# Mutating a minibinder against a Streptomyces PqqD family chaperone

The target was a PqqD family chaperone of lasso peptide biosynthesis from Streptomyces, possibly a single domain of the protein. Its site consisted of an exposed sheet face, a strand edge and an adjoining groove lined by helices.

Target sequence: MTMTLRPGVVTADTEYGMALLDQNSGEYFTLNPTAALIVRTLLDGTSRQQAVTTLTDRYDVTAEQVQEDITRILQELHAARLLAA

Starting binder, 71 residues: SNYRAYLLKFALELLYEGYTEEEADEIMRKALKENEDDFEDEIEEVYDAKEWTVRKVYEQRDKPKELFKRN

Computed backbone of the complex, before any changes:
């Protein structure tokens, strides 16, 4: 499954992570460096498993922790109405 | 769009540096004026987006919604 943001969601890399601006609502959201990395990887990657491999190869984390983090960030992006249907 | 990410980043940097909304709006307006050629036929849209982006960033500066809080 490829993660896609809704049309009208703008992202910007910041000194401390990433910002997402929903142009439809006018709300913006922040991601700390860890969350920004996950989101950037998912936006760039072709699959959840590829993101897990990438993150476990680069950081001292388990695949299980990365899977849980991905699940949580996807749930939060969905709850914030930032993901495409 | 490339310019929308640029504007969002610019406005956030100015907010972080402590500029007021009015100061940030003027700084960004001058930067766009000096670089109008970089935006070609989009320049009118870029000025509209700048005003809107600055307003939204500053309206919500006290209550940023941080997604995914991890230590």
């Amino acid at each position: 499954m490829t993660m896609t943001l809704r049309p009208g969601v703008v992202t910007a890399d910041t000194e401390y992570g990433m910002a997402l601006l929903d142009q439809n609502s006018g709300e913006y959201f922040t991601l700390n460096p860890t969350a920004a990395l996950i989101v950037r990887t998912l936006l760039d990657g072709t699959s959840r498993q590829q993101a897990v491999t990438t993150l476990t190869d680069r950081y001292d984390v388990t695949a299980e922790q990365v899977q849980e983090d991905i699940t949580r960030i996807l749930q939060e992006l969905h709850a914030a109405r930032l993901l495409a249907a | 769009s490339n310019y929308r990410a640029y504007l969002l980043k610019f406005a956030l940097e100015l907010l972080y540096e402590g500029y007021t909304e009015e100061e940030a709006d003027e700084i960004m307006r001058k930067a766009l004026k000096e670089n109008e050629d970089d935006f070609e036929d989009e320049i009118e849209e870029v000025y509209d987006a700048k005003e809107w982006t600055v307003r939204k960033v500053y309206e919500q500066r006290d209550k940023p919604k941080e997604l995914f809080k991890r230590n």

All structures here were predicted, and every verdict on binding was computed from their interfaces rather than measured.

At the start, binder helices 1 and 3 covered the sheet, with binder L8 and W52 both against target L21. The binder's C-terminal tail paired with the backbone of target T30, then placed its own F68 among the target's helices. Each round mutated the parent, meaning the best design up to that point.

## The strand edge and the sheet face

In round 1, with K65→F in place, the target was predicted to be engaged worse than by the parent. K65, in the binder's tail, had formed a salt bridge with target E27, rested against target F29 and shared a backbone hydrogen bond with target T30. The mutant could not be placed reliably. Phenylalanine cannot pair with a carboxylate, so the missing charge was a plausible cause.

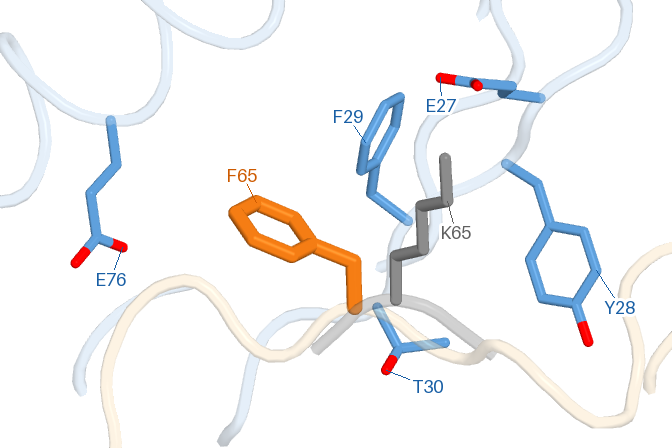
Binder K65→F near target E27, F29 and T30, with the old side chain in gray, the new one in orange and target residues in blue. Dashes in these pictures mark polar contacts in a single prediction; a bond that most other predictions lack is treated as absent in the text.

The R4→K + E42→P form of the binder, in round 2, was predicted to grip the target far more tightly, and it became the parent. On helix 1, R4 had touched target V10 and Q23, whereas lysine kept only V10. Binder loop position 42 had no lasting contact before or after. Elsewhere, binder L8 reached target T11, binder P64 reached target T30, and binder K65 added a backbone hydrogen bond with target Y28. Proline may have stiffened the turn into helix 3, or lysine may have let helix 1 settle differently, but neither mutation was tried alone.

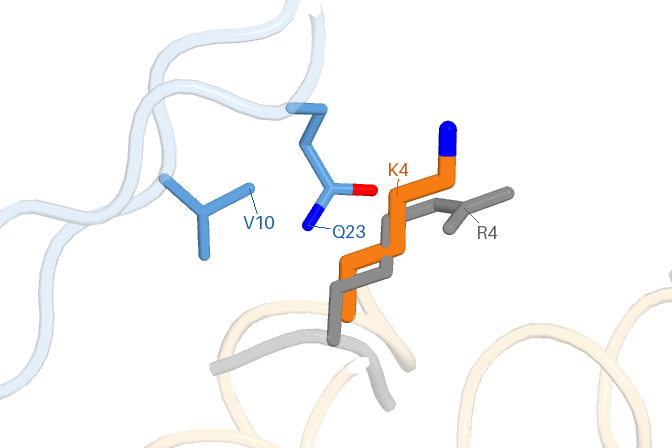
Binder R4→K beside target V10 and Q23.

Round 3 put A31→T on the binder, and predicted affinity decreased relative to the parent. Neither residue at this helix 2 position made steady contact with the target, so the contacts did not explain the loss. Threonine's branched side chain generally suits helices less well than alanine, which may have mattered.

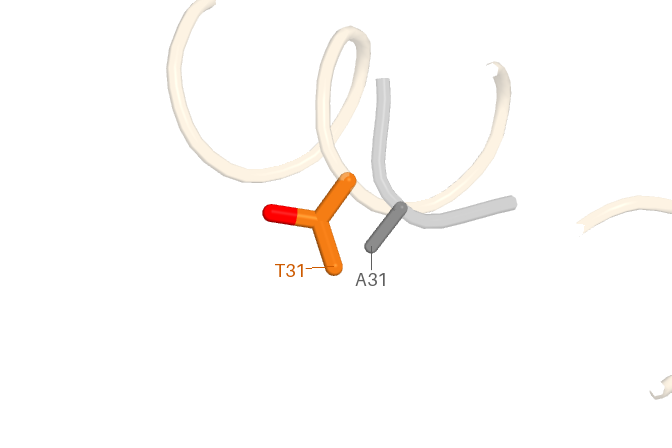
Binder A31→T, with no target residue close enough to draw.

Once L8→Y was present in round 4, the binder's hold was expected to loosen greatly. From helix 1, L8 had sat on a compact, mostly nonpolar patch formed by target V10, T11, A12 and L21. No dependable binding arrangement emerged with tyrosine, whose ring and hydroxyl were probably a poor match for that patch.

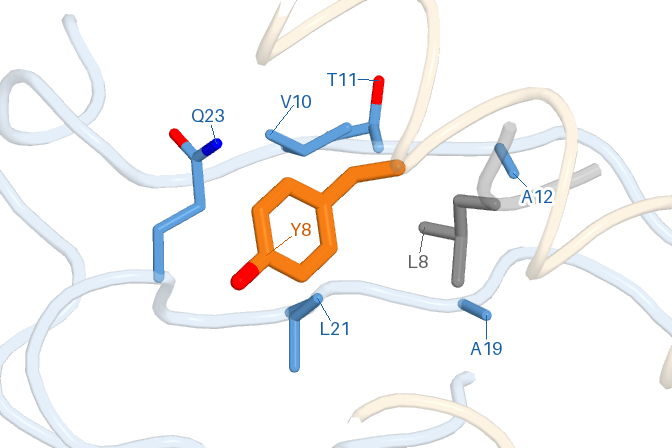
Binder L8→Y near target V10, T11, A12 and L21.

With L8→Y + L12→E in round 5, modelled engagement of the target was far worse than the parent's. Binder L12, a helical turn beyond L8, had leaned on target Y28, and the mutant's placement was again uncertain. Glutamate is an unlikely substitute for leucine against an aromatic ring, but L8→Y had already been damaging alone, leaving the effect of L12→E unknown.

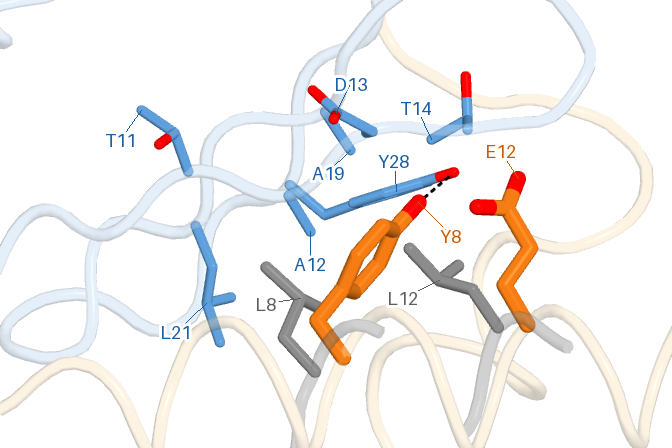
Binder L8→Y + L12→E near target A12, T14, L21 and Y28.

Round 6 gave the E66→A form, computed to grip far less tightly. This tail glutamate had only grazed target T30 and N32. Alanine still brushed target T30, and binder K4 gained a hydrogen bond to target Q23. Such small changes did not account for so large a drop.

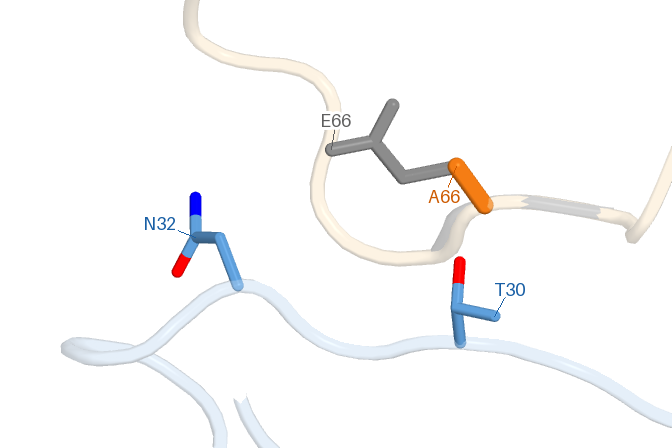
Binder E66→A beside target T30 and N32.

## Helix 3 and the tail in the groove

Round 7 introduced K50→M, and computed affinity increased relative to the parent, so the mutation was carried forward. Neither side chain at this helix 3 position engaged the target steadily. On helix 1, binder K9 picked up target A12 while binder K4 left target V10. Methionine may have adjusted how the binder's helices sat together, which would be an indirect effect.

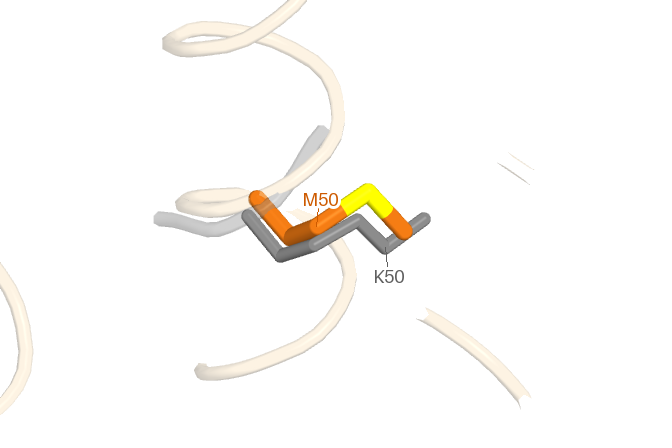
Binder K50→M, with no target residue near enough to show.

Given L67→Y + F68→D in round 8, the binder's hold was predicted to loosen sharply. In the parent's tail, L67 had lain on target F29 and L31, while F68 filled the groove between target A35, D69, R72 and I73. The new tyrosine moved into that groove and hydrogen-bonded to target D69, leaving the aspartate bonded to target N32. Binder Q60 lost its hydrogen bonds to the target backbone, and binder L12 shifted from target Y28 to T14. The pair apparently pulled the tail out of position and disturbed the sheet contacts too.

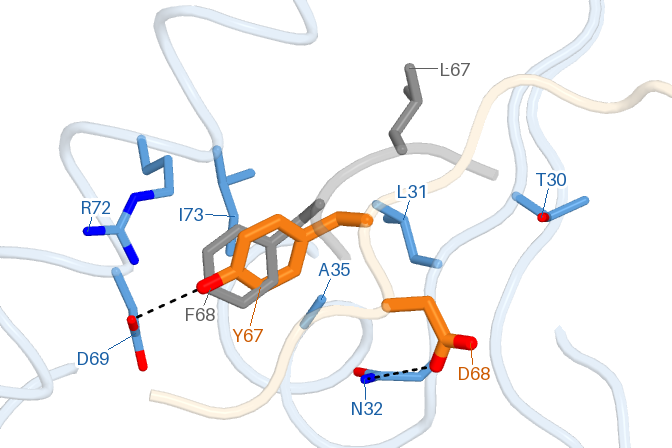
Binder L67→Y + F68→D among target T30, N32, A35, D69, R72 and I73.

With W52→Y + P64→K in round 9, the target was engaged far worse than by the parent, according to the prediction. Binder W52 on helix 3 had covered target L21, Q23 and G26, and binder P64 in the tail had touched target Y28 and T30. The mutant yielded no trustworthy complex. A smaller aromatic ring, a floppier tail or both could have been responsible.

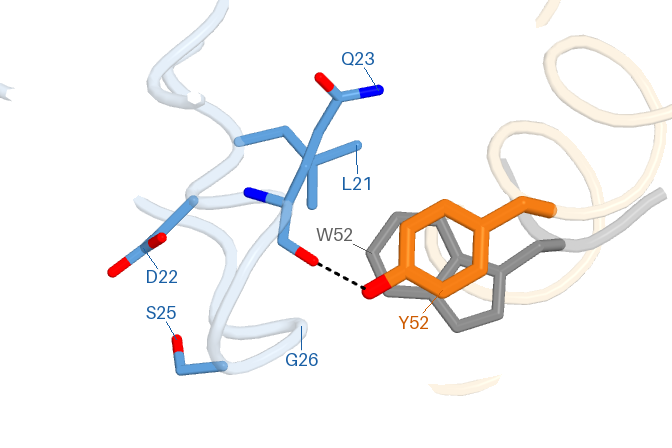
Binder W52→Y near target L21, Q23 and G26.

In round 10, the P64→A form had a far weaker predicted grip. Alanine kept proline's contact with target Y28 but lost target T30. Binder K9 also left target A12, and the backbone of binder F68 lost its hydrogen bond to target E76. Proline's ring probably both filled space and oriented the tail, a role that the previous round's lysine would also have struggled to fill.

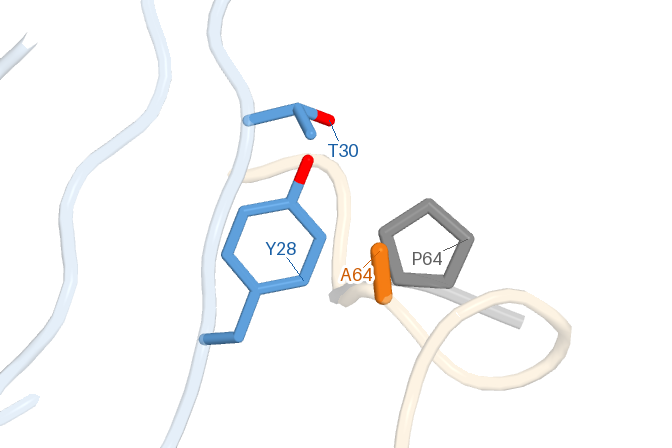
Binder P64→A beside target Y28 and T30.

Round 11 placed F68→Y on the binder; predicted affinity roughly matched that of the parent, which was retained. The ring still lay against target D69, R72 and I73, and tyrosine added a hydrogen bond to that aspartate. Contact with target A35 and the backbone hydrogen bond to target E76 disappeared. The groove seemed to accept either ring, with gains and losses about cancelling.

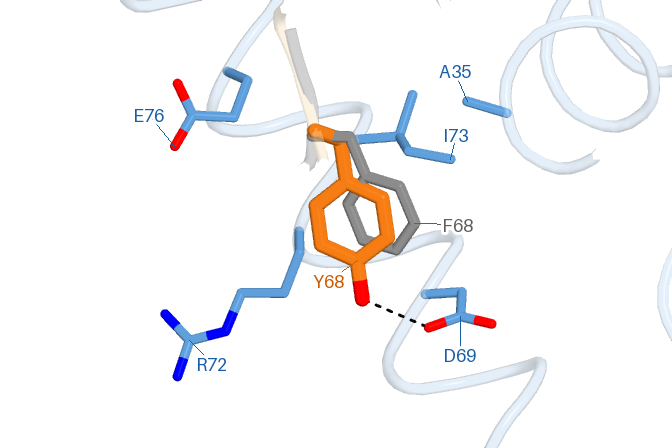
Binder F68→Y among target A35, D69, R72, I73 and E76.

When E66→N + R70→V was present in round 12, the modelled hold loosened greatly. In the tail, asparagine hydrogen-bonded to target T30. Valine traded arginine's salt bridge with target D69 for packing against target T34 and D69 and a backbone hydrogen bond to target N32. Meanwhile, binder Q60 and K65 lost their bonds to the backbone of target Y28, and binder P64 slipped off target T30. The lost salt bridge and frayed strand pairing may both have counted, although replacing binder E66 had already been costly alone.

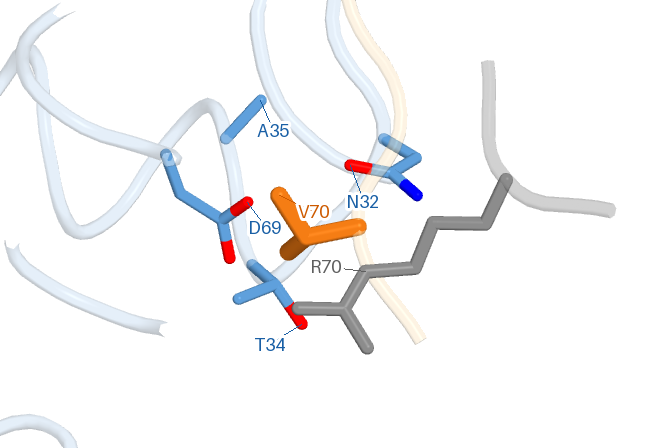
Binder R70→V near target N32, T34 and D69, with the old binder laid onto the new pose.

With Q60→A + L67→F in round 13, predicted engagement fell far below the parent's. Binder Q60 on helix 3 had hydrogen-bonded to the backbone of target G26 and Y28, whereas alanine only touched the latter. Phenylalanine kept leucine's contacts and extended to target E76, L77, A80 and L82, and binder K56 reached target L21. The extra packing may have failed to repay the lost glutamine bonds, or the larger ring may itself have fitted poorly.

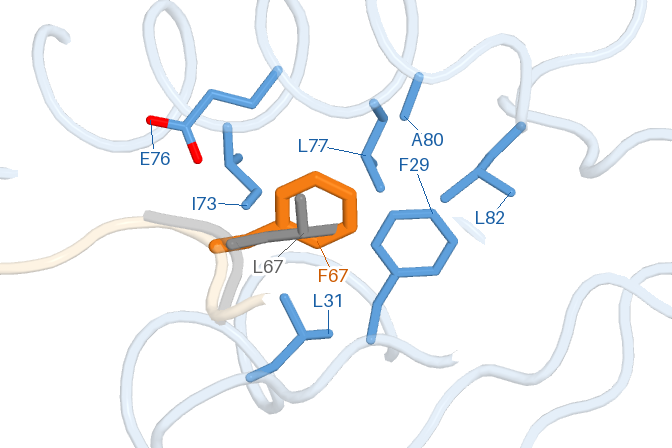
Binder L67→F among target F29, L31, E76, L77, A80 and L82.

The V57→I form in round 14 was predicted to grip more tightly and became the parent. Valine on helix 3 had made no sustained target contact, but isoleucine reached target Y28, already bordered by binder L12, Q60 and P64. The extra carbon probably filled a small gap beside the ring, and no other contact was given up.

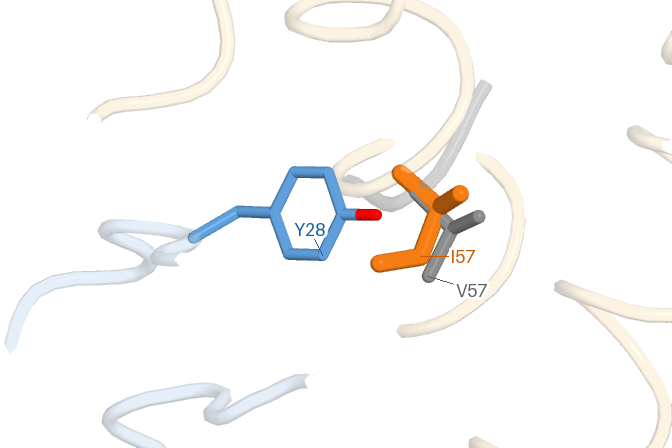
Binder V57→I beside target Y28.

## The binder's body and its nonpolar contacts

Round 15 put E40→K + K63→R on the binder, and expected affinity stayed about level with the parent's, so the pair was not kept. Neither loop position held a steady contact before or after, which may explain why even a charge reversal passed with little effect.

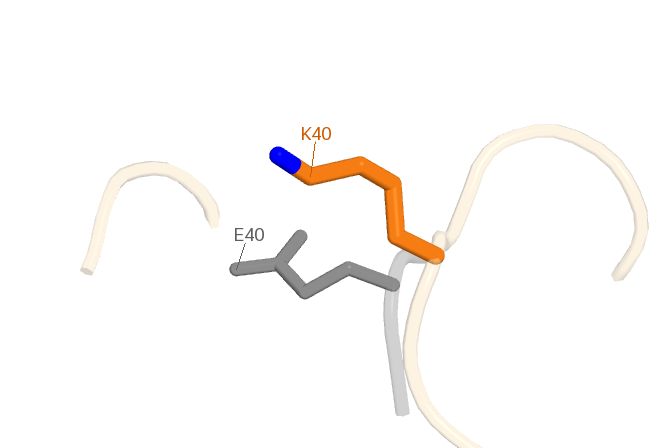
Binder E40→K, with no target residue within drawing range.

With K30→E present in round 16, the binder's hold was expected to remain much the same, and the parent stayed. Lysine and glutamate alike made no lasting target contact from this helix 2 position, suggesting that its charge mattered little.

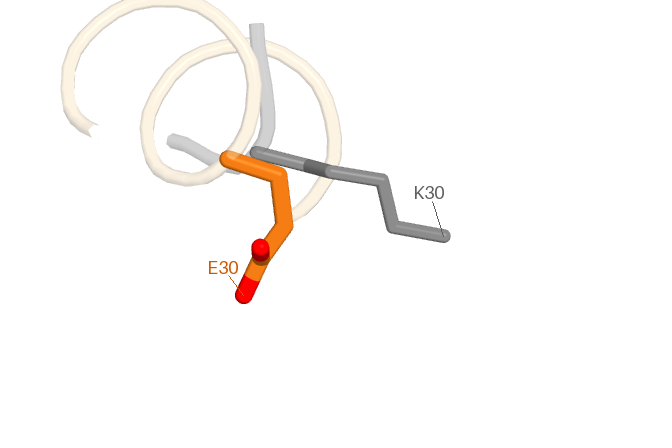
Binder K30→E, with no target residue close enough to appear.

In round 17, with L8→Q + L67→I in place, the target was predicted to be engaged far worse than by the parent. Glutamine on helix 1 hydrogen-bonded to the backbone of target V10 and A19 but lost leucine's contact with target T11. Isoleucine in the tail kept the old contacts and added target E76 and L77. Binder K9 left target A12, and binder F68 lost a backbone hydrogen bond to target N32. A polar group on the nonpolar sheet patch may have been costly, consistent with L8→Y, though isoleucine's different shape could also have contributed.

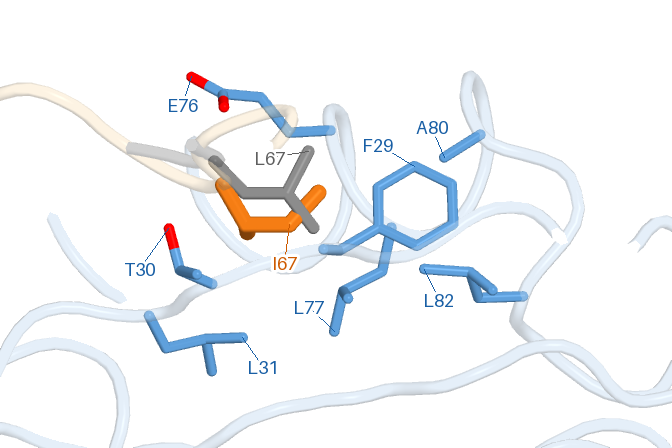
Binder L67→I near target F29, T30, L31, E76 and L77.

The I43→P + K63→R form in round 18 gripped about as tightly as the parent in the prediction, and was not adopted. Neither position had a steady target contact in either form. Proline usually disrupts helices, but binder position 43 lay at the very start of helix 3, where it is more easily accommodated.

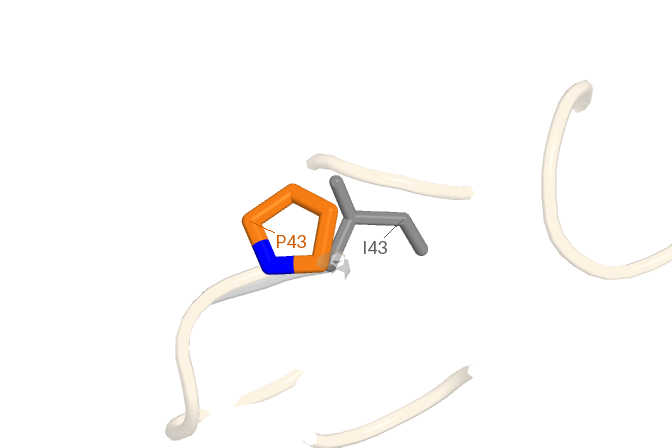
Binder I43→P, with no target residue near enough to draw.

## The whole interface

The best design carried R4→K + E42→P + K50→M + V57→I. It was predicted to bind far better than the start, with a confidently modelled interface.

Final sequence: SNYKAYLLKFALELLYEGYTEEEADEIMRKALKENEDDFEDPIEEVYDAMEWTVRKIYEQRDKPKELFKRN

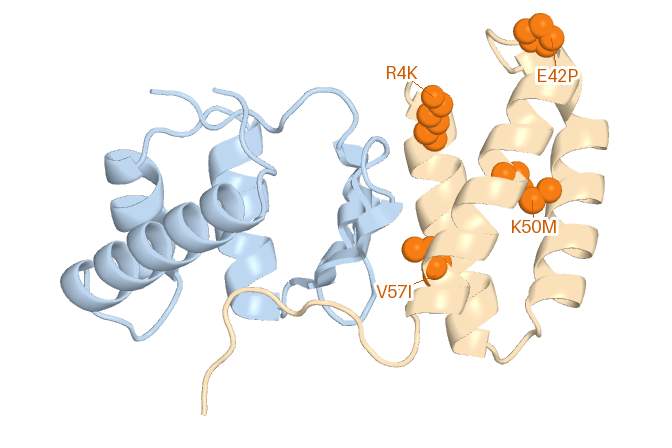
The final complex, with the target in pale blue, the binder in pale orange and side chains that differ from the start as orange spheres.

On the sheet face, the predictions favored leucine at binder position 8, over target V10, A12 and L21, and isoleucine over valine at binder position 57, against target Y28. Nonpolar L12 and aromatic W52 completed the binder's cover, though neither was mutated alone.

Along the strand edge, they favored a rigid binder P64, a positive K65 opposite target E27 and, for unclear reasons, binder E66. The best design also kept the amide of binder Q60 bonded to the target backbone and binder L67 on target F29 and L31. The groove suited an aromatic ring at binder position 68, either phenylalanine or tyrosine, with binder R70 nearby to pair with target D69.

The predictions disfavored designs with bulky or polar residues at binder position 8, without proline at 64, or with weakened bonding to the target's strand edge, even when new contacts appeared elsewhere. Away from the interface, they favored methionine at binder position 50, alanine over threonine at 31, and K4 and P42 taken together.